The target is a protein-tyrosine-phosphatase from the Terrabacteria group, or possibly one domain of it: MVADRIRILFVCHGNICRSTMAQCVLQHMVDERGLSGRFTIDSAATTNEEIGMPIYPPAREKLRAEGVPIVAHRARKIQAGEQDGWTHIVCMDEENVRHLRRILGPENCGKVRKLLSYVGEEGDVADPWYTGDFDATYDDVVRGCAAFLENELS

The starting design is a 67-residue minibinder: SEERRRELERRMERRMEAFKRRFREYRERQARKGASREEMEELRRIYRRMKENFEQYLEDFMEEQLQ

Backbone model:
Amino acid sequence: MVADRIRILFVCHGNICRSTMAQCVLQHMVDERGLSGRFTIDSAATTNEEIGMPIYPPAREKLRAEGVPIVAHRARKIQAGEQDGWTHIVCMDEENVRHLRRILGPENCGKVRKLLSYVGEEGDVADPWYTGDFDATYDDVVRGCAAFLENELS
Amino acid sequence: SEERRRELERRMERRMEAFKRRFREYRERQARKGASREEMEELRRIYRRMKENFEQYLEDFMEEQLQ
Repeated sequence: MVADRIRILFVCHGNICRSTMAQCVLQHMVDERGLSGRFTIDSAATTNEEIGMPIYPPAREKLRAEGVPIVAHRARKIQAGEQDGWTHIVCMDEENVRHLRRILGPENCGKVRKLLSYVGEEGDVADPWYTGDFDATYDDVVRGCAAFLENELS
Repeated sequence: SEERRRELERRMERRMEAFKRRFREYRERQARKGASREEMEELRRIYRRMKENFEQYLEDFMEEQLQ
């Protein structure tokens, strides 16, 4: 019998760069492997700053340059209690962790991990909002998503 | 409508103000952590580029919403 469905929510500050890129990248990876029926992949923000906005164009252009399809998505904020609907909540940096603890309550964050922890790293996926470096962000997202997928399929 | 347009304009103005505040706060934190003069100059170049991109992003969104 097939294992339980994996329901993963990617989270970042605004849900227009990092978490949206991760959603697109992981969706592409599972689609290419014929695994889309086993995964539900979405993304959300920890803030309401960009609700309703589409993926930020430099992030979109990076994905297009790498041949990664863009999922249809608009920024939304994670809601208290939403954690019950996900098997994994994967965020990008320590700010996200702090915000998630406030939104969900500390005892409800057992499913929360930073993306690069799947690679065995303690660091963050740097916010391209401040670095201007969408290549570096993409590389971190791909590394994390690949490691996540390897972890879940083994 | 004229009311819809003005509401969207106010929301976009607030988003632009938030963008500027967040970037200013970020730069202040990097300075407190001992960022070099060269690093601070790079942050200013990044800010200018990202501001232009964000302005266009907001303008495109407004046009979409008003169609």

The binder lays two helices across the site. The first meets the target's H13, E49, W129 and Y130, while the second runs from target T131 past Y56 to M53, P54 and R74. All structures and outcomes here are model predictions, and experiments could show otherwise. Each variant is built on and compared with the best design so far, called the parent sequence.

We begin with I to T at position 46 and Y to H at position 57. Given these mutations, the model expects greatly diminished binding. Binder residue 46 still touches target T131. Binder Y57 lies among target M53, P54, Y56 and P57, reaches I16 and hydrogen-bonds to the P54 backbone; the shorter histidine loses both the I16 contact and that bond. This is a plausible cause, though the threonine may share the blame.

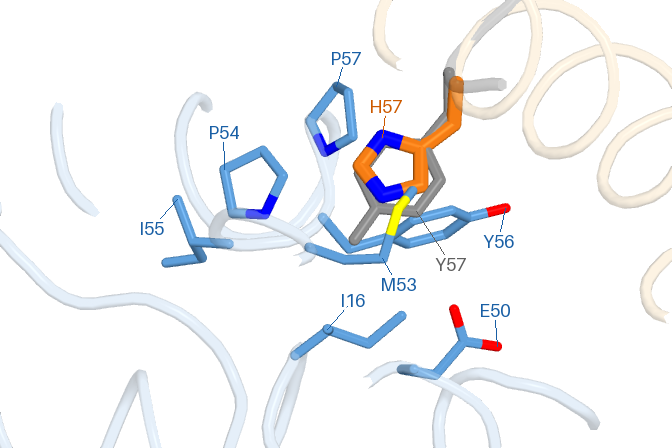
Y to H at position 57 beside target I16, M53, P54, Y56 and P57, with the old side chain gray, the new one orange and target residues blue. In every panel, a dashed line is a polar contact in that particular model; the text follows the consensus of the predictions, so the two can differ.

Next comes R to W at position 15. Against the parent sequence, this variant loses heavily on predicted affinity. On the first helix, the arginine hydrogen-bonds to the backbone of target E49 and I51 and leans on M53. Tryptophan keeps only the M53 contact, and its broad, rigid ring may fit poorly against this loop.

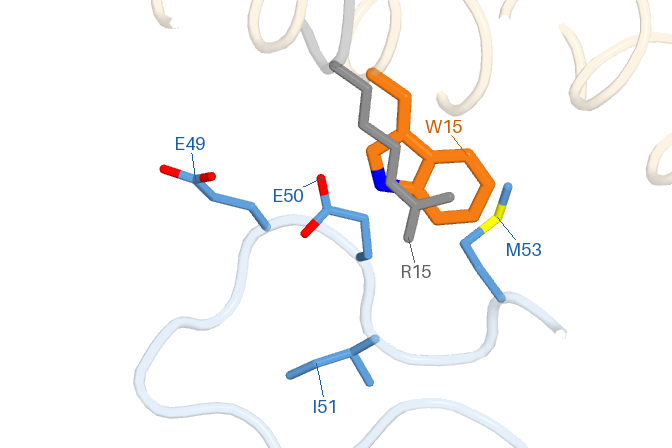
R to W at position 15, with target E49, I51 and M53.

For F to Y at position 61, the computed consequence for complex formation is no real difference. This second-helix ring covers target M53 and P54 as phenylalanine, and just M53 as tyrosine. The added hydroxyl appears tolerated but finds no partner.

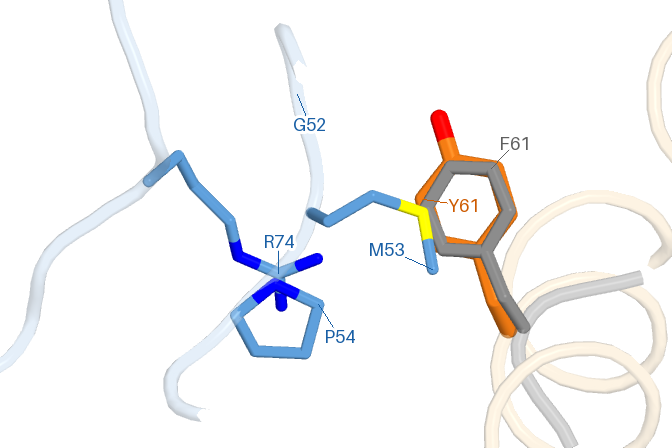
F to Y at position 61, near target M53 and P54.

With Y to F at position 26, the binder is expected to track the parent sequence closely. Either ring rests against target Y130, so the hydroxyl on this first-helix residue seems dispensable.

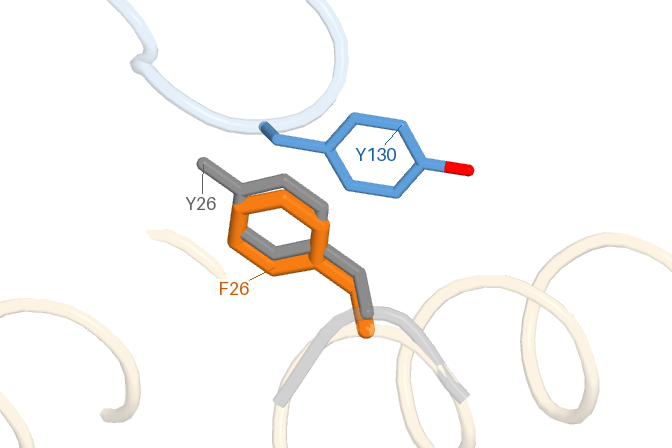
Y to F at position 26, next to target Y130.

Now take I to M at position 46 with R to K at position 49. The model expects much weaker binding. The methionine touches target G132 as well as T131, while the lysine gives up the arginine's faint contact with G132. Nearby, binder M50 loses its backbone hydrogen bond with target Y56 and its contact with F134. The pair may unsettle this stretch of the second helix.

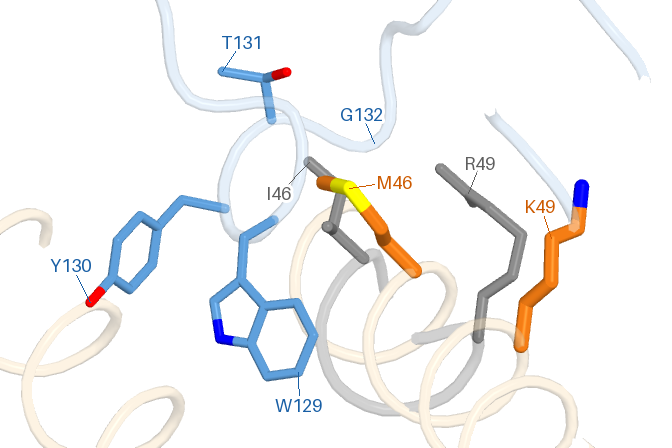
I to M at position 46 and R to K at position 49, with target T131 and G132.

The variant with E to F at position 64 loses to the parent sequence on predicted affinity. Near the binder's C-terminus, the glutamate forms a salt bridge with target R74. Phenylalanine only grazes that arginine, and the missing charge pair is the likely cost.

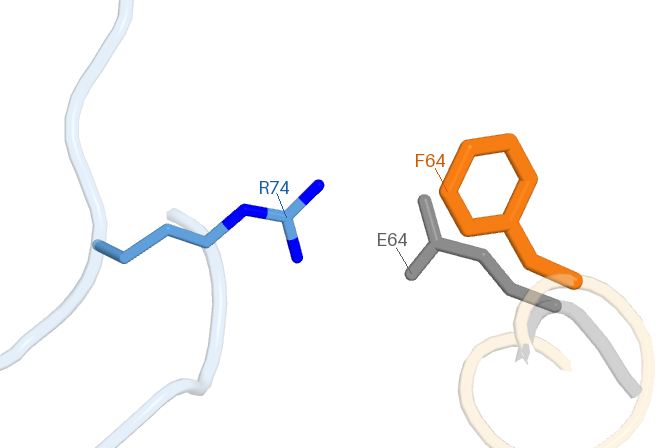
E to F at position 64, opposite target R74.

For F to K at position 61, the computed result is a large loss in binding. The model cannot place this variant with confidence, so its contacts are unknown. A charged, flexible lysine is presumably a poor substitute for a ring over the nonpolar target M53 and P54.

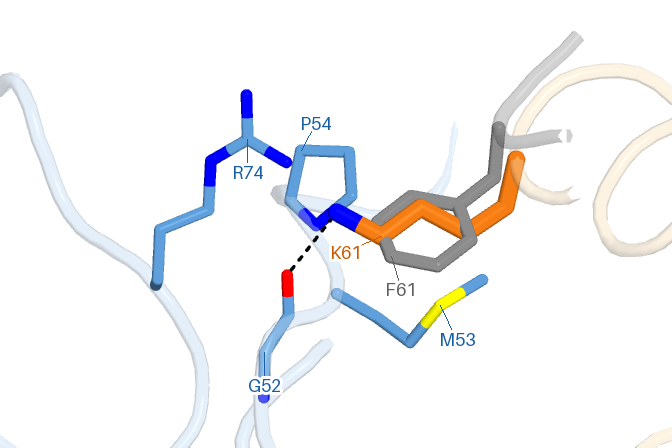
F to K at position 61, with target G52, M53, P54 and R74.

With N to I at position 53, the binder is expected to outbind the parent sequence. The asparagine, on the second helix, only brushes target Y56 and P58, whereas isoleucine settles against both. An aromatic ring and a proline offer a largely nonpolar surface, which probably favors hydrocarbon over an amide. Binder F54 also gains contact with target Y56, though binder M50 loses target W129. I53 is carried forward.

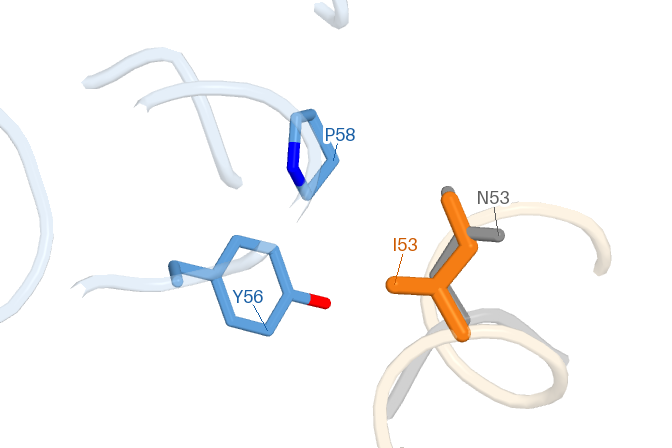
N to I at position 53, facing target Y56 and P58.

Given F to L at position 19 and I to E at position 53, the model expects binding to fall sharply. Binder L19 still meets target W129, as the phenylalanine did, but binder E53 hardly reaches target Y56 and P58. A carboxylate likely suits that surface badly, although the smaller side chain at 19 may also contribute.

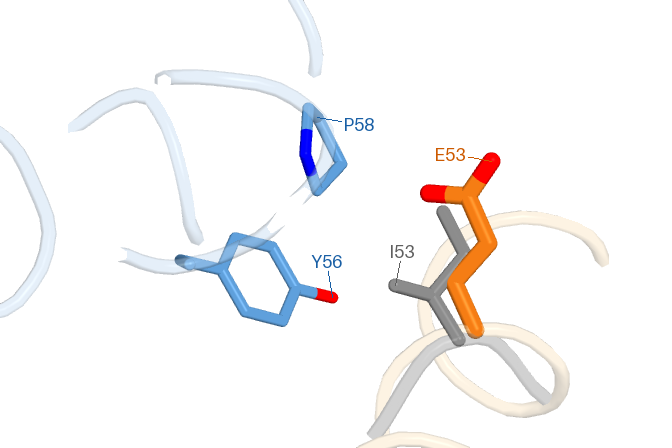
I to E at position 53, facing target Y56 and P58.

The next variant has A to N at position 18 and F to Y at position 54. It beats the parent sequence on predicted affinity. Binder A18 has no lasting contact, but asparagine reaches target E49 and hydrogen-bonds to it. Binder Y54 keeps the ring's contacts with target E50, Y56 and W129 and adds a hydrogen bond to E50. Both mutations offer a donor to an acidic loop, and this comparison cannot divide the credit. Both join the parent sequence.

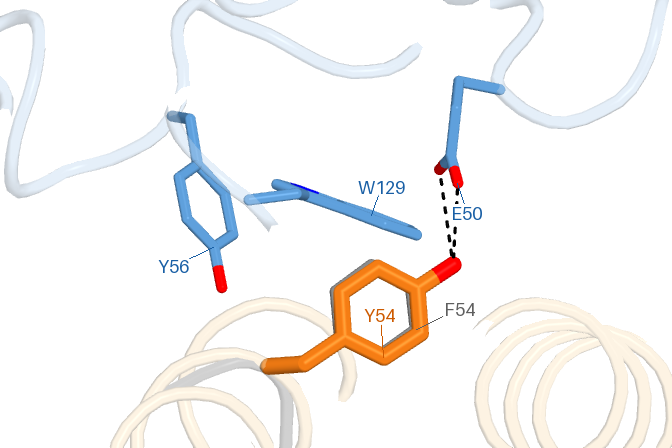
F to Y at position 54, among target E50, Y56 and W129.

For F to V at position 23 with I to M at position 46, the computed effect on binding is a loss. Binder F23 touches target W129 and Y130, and the short valine reaches neither. Binder M46 keeps target T131 but trades Y130 for G132, and binder M50 again loses its backbone bond with target Y56. Either mutation could be responsible.

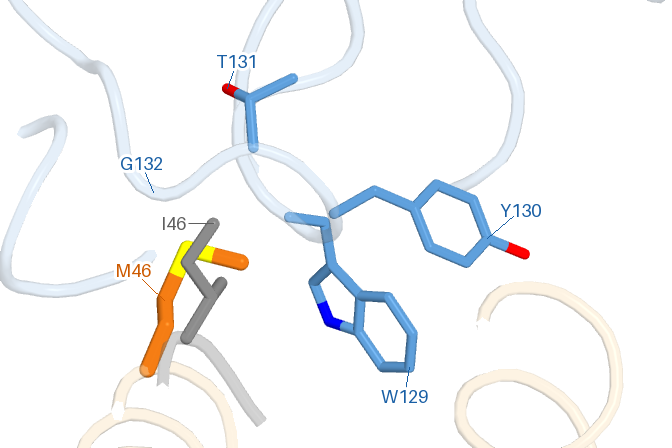
I to M at position 46, beside target Y130, T131 and G132.

With R to M at position 15, predicted binding stays close to that of the parent sequence. Methionine keeps the arginine's contacts with target E50 and M53 but not its bonds to the E49 and I51 backbone; binder R11 picks up a bond to the latter. Tryptophan also lacks those bonds and fares badly in the earlier parent sequence, so a slender, flexible shape may matter more here than hydrogen bonding.

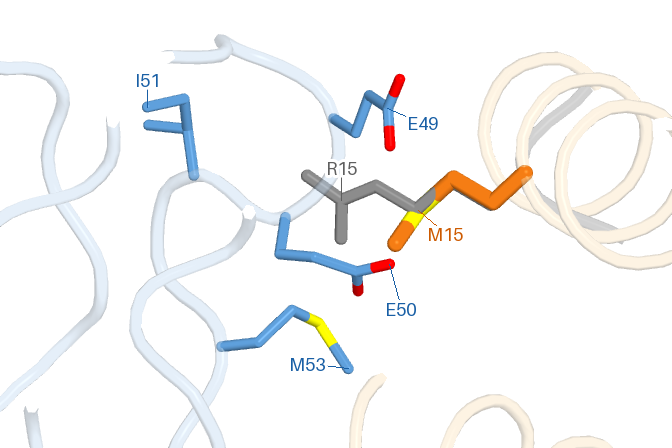
R to M at position 15, with target E49, E50, I51 and M53.

Given F to M at position 23 and E to R at position 41, the model expects essentially unaltered binding. Binder residue 41 stays clear of the target in both forms. Binder M23 loses target W129 but, unlike valine, still reaches Y130, which may be enough. Binder M50 loses its backbone bond here too, so that bond alone is unlikely to explain the earlier losses.

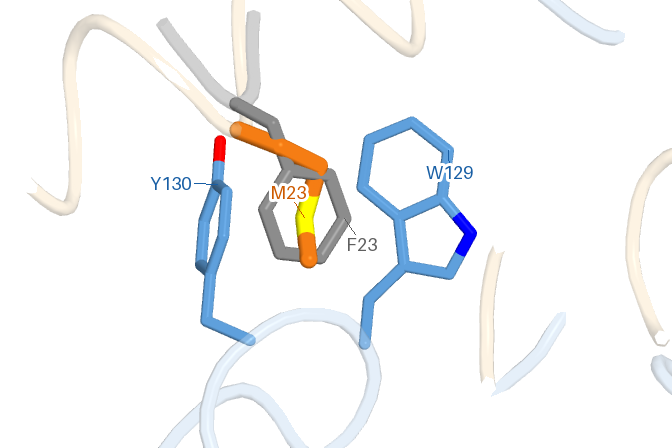
F to M at position 23, near target W129 and Y130.

The variant with N to S at position 18 roughly ties with the parent sequence on predicted affinity. Serine only skims target E49 and loses the hydrogen bond, while binder R15 and R22 form salt bridges with target E50. Either these compensate, or binder Y54 supplies most of the earlier gain.

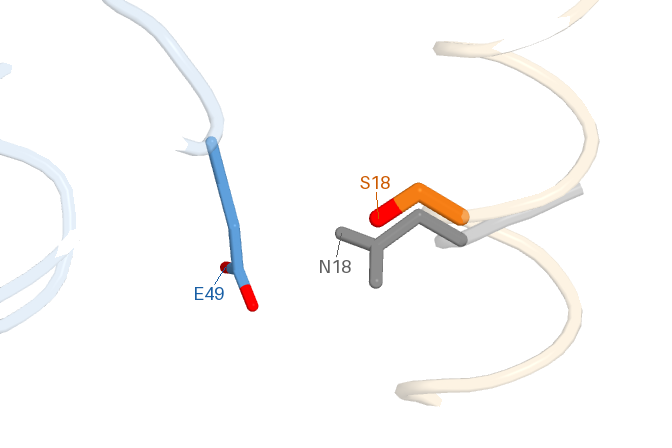
N to S at position 18, next to target E49.

For M to V at position 50 with F to I at position 61, the computed outcome is weaker binding. Binder M50 lies against target Y56 and F134, with a backbone bond to Y56; valine makes only glancing contact with Y56 and W129. Binder I61 touches target M53 and P54, where the ring touches G52 and M53. Lost reach at 50 is a reasonable explanation, but the missing ring may count too.

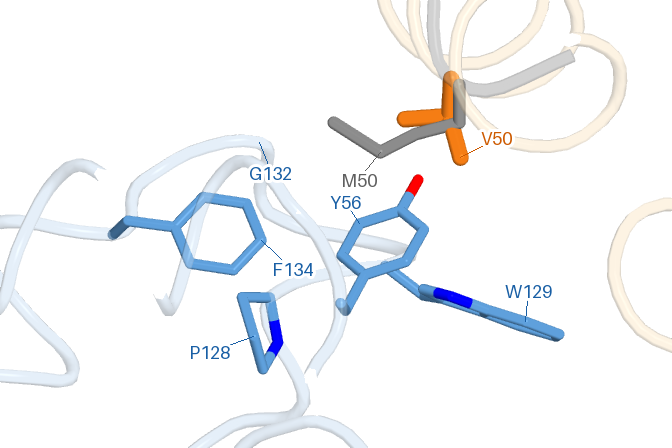
M to V at position 50, with target Y56, W129 and F134.

With R to A at position 21, the binder should, by prediction, keep pace with the parent sequence. The arginine makes only marginal contact with target E49 and alanine makes none, so there seems little to lose.

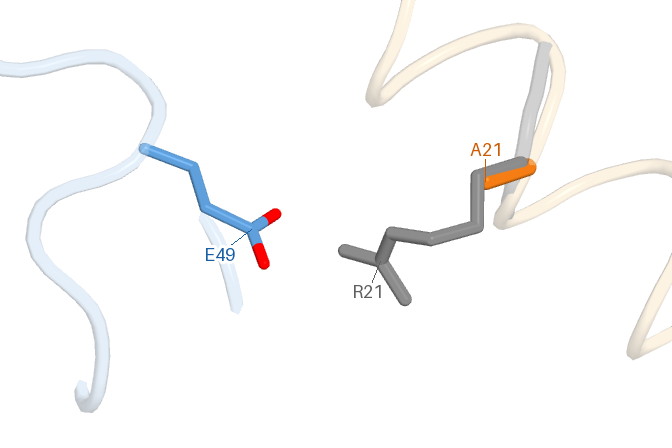
R to A at position 21, near target E49.

Given R to Y at position 22 and F to L at position 61, the model expects diminished binding. Binder R22 hydrogen-bonds to target H13, lies against W129 and forms a salt bridge with E49. Tyrosine touches all of these plus Y130, but loses the H13 bond and offers E49 only a neutral hydrogen bond. Binder L61 keeps target M53 and loses G52. Wider contact at 22 apparently does not make up for the lost charge, the lost ring at 61, or both.

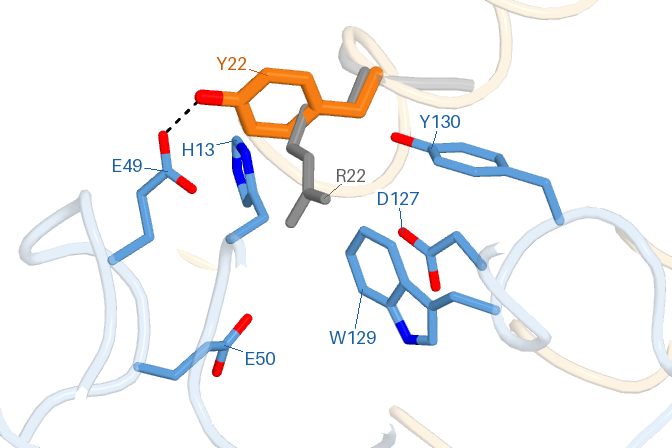
R to Y at position 22, among target H13, E49, W129 and Y130.

The best design overall carries N18, I53 and Y54. Its interface is modelled with confidence, and it is predicted to bind far better than the starting design: SEERRRELERRMERRMENFKRRFREYRERQARKGASREEMEELRRIYRRMKEIYEQYLEDFMEEQLQ

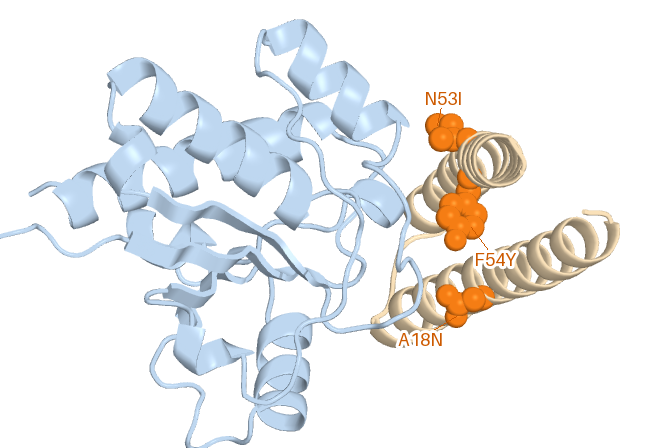
The whole final complex, with the target pale blue, the binder pale orange and the side chains that differ from the start as orange spheres.

For this target, the predictions favor nonpolar side chains along the second helix, supported by well-placed polar groups. The clearest preferences are isoleucine at binder position 53, against target Y56 and P58; phenylalanine or tyrosine at 61, over target M53; and glutamate at 64, paired with target R74. Tyrosine at 54 with asparagine or serine at 18 suits the acidic target E49 and E50. Binder F19, R22, I46, M50 and Y57 look worth keeping, although each is changed only alongside another mutation.

There is more freedom elsewhere on the first helix, where position 15 accepts arginine or methionine, 21 accepts alanine, 23 appears to accept methionine, and 26 takes either phenylalanine or tyrosine. The predictions argue against tryptophan at 15, lysine at 61 and phenylalanine at 64 and, less directly, against a charge at 53 or shorter side chains at 23, 50 and 57.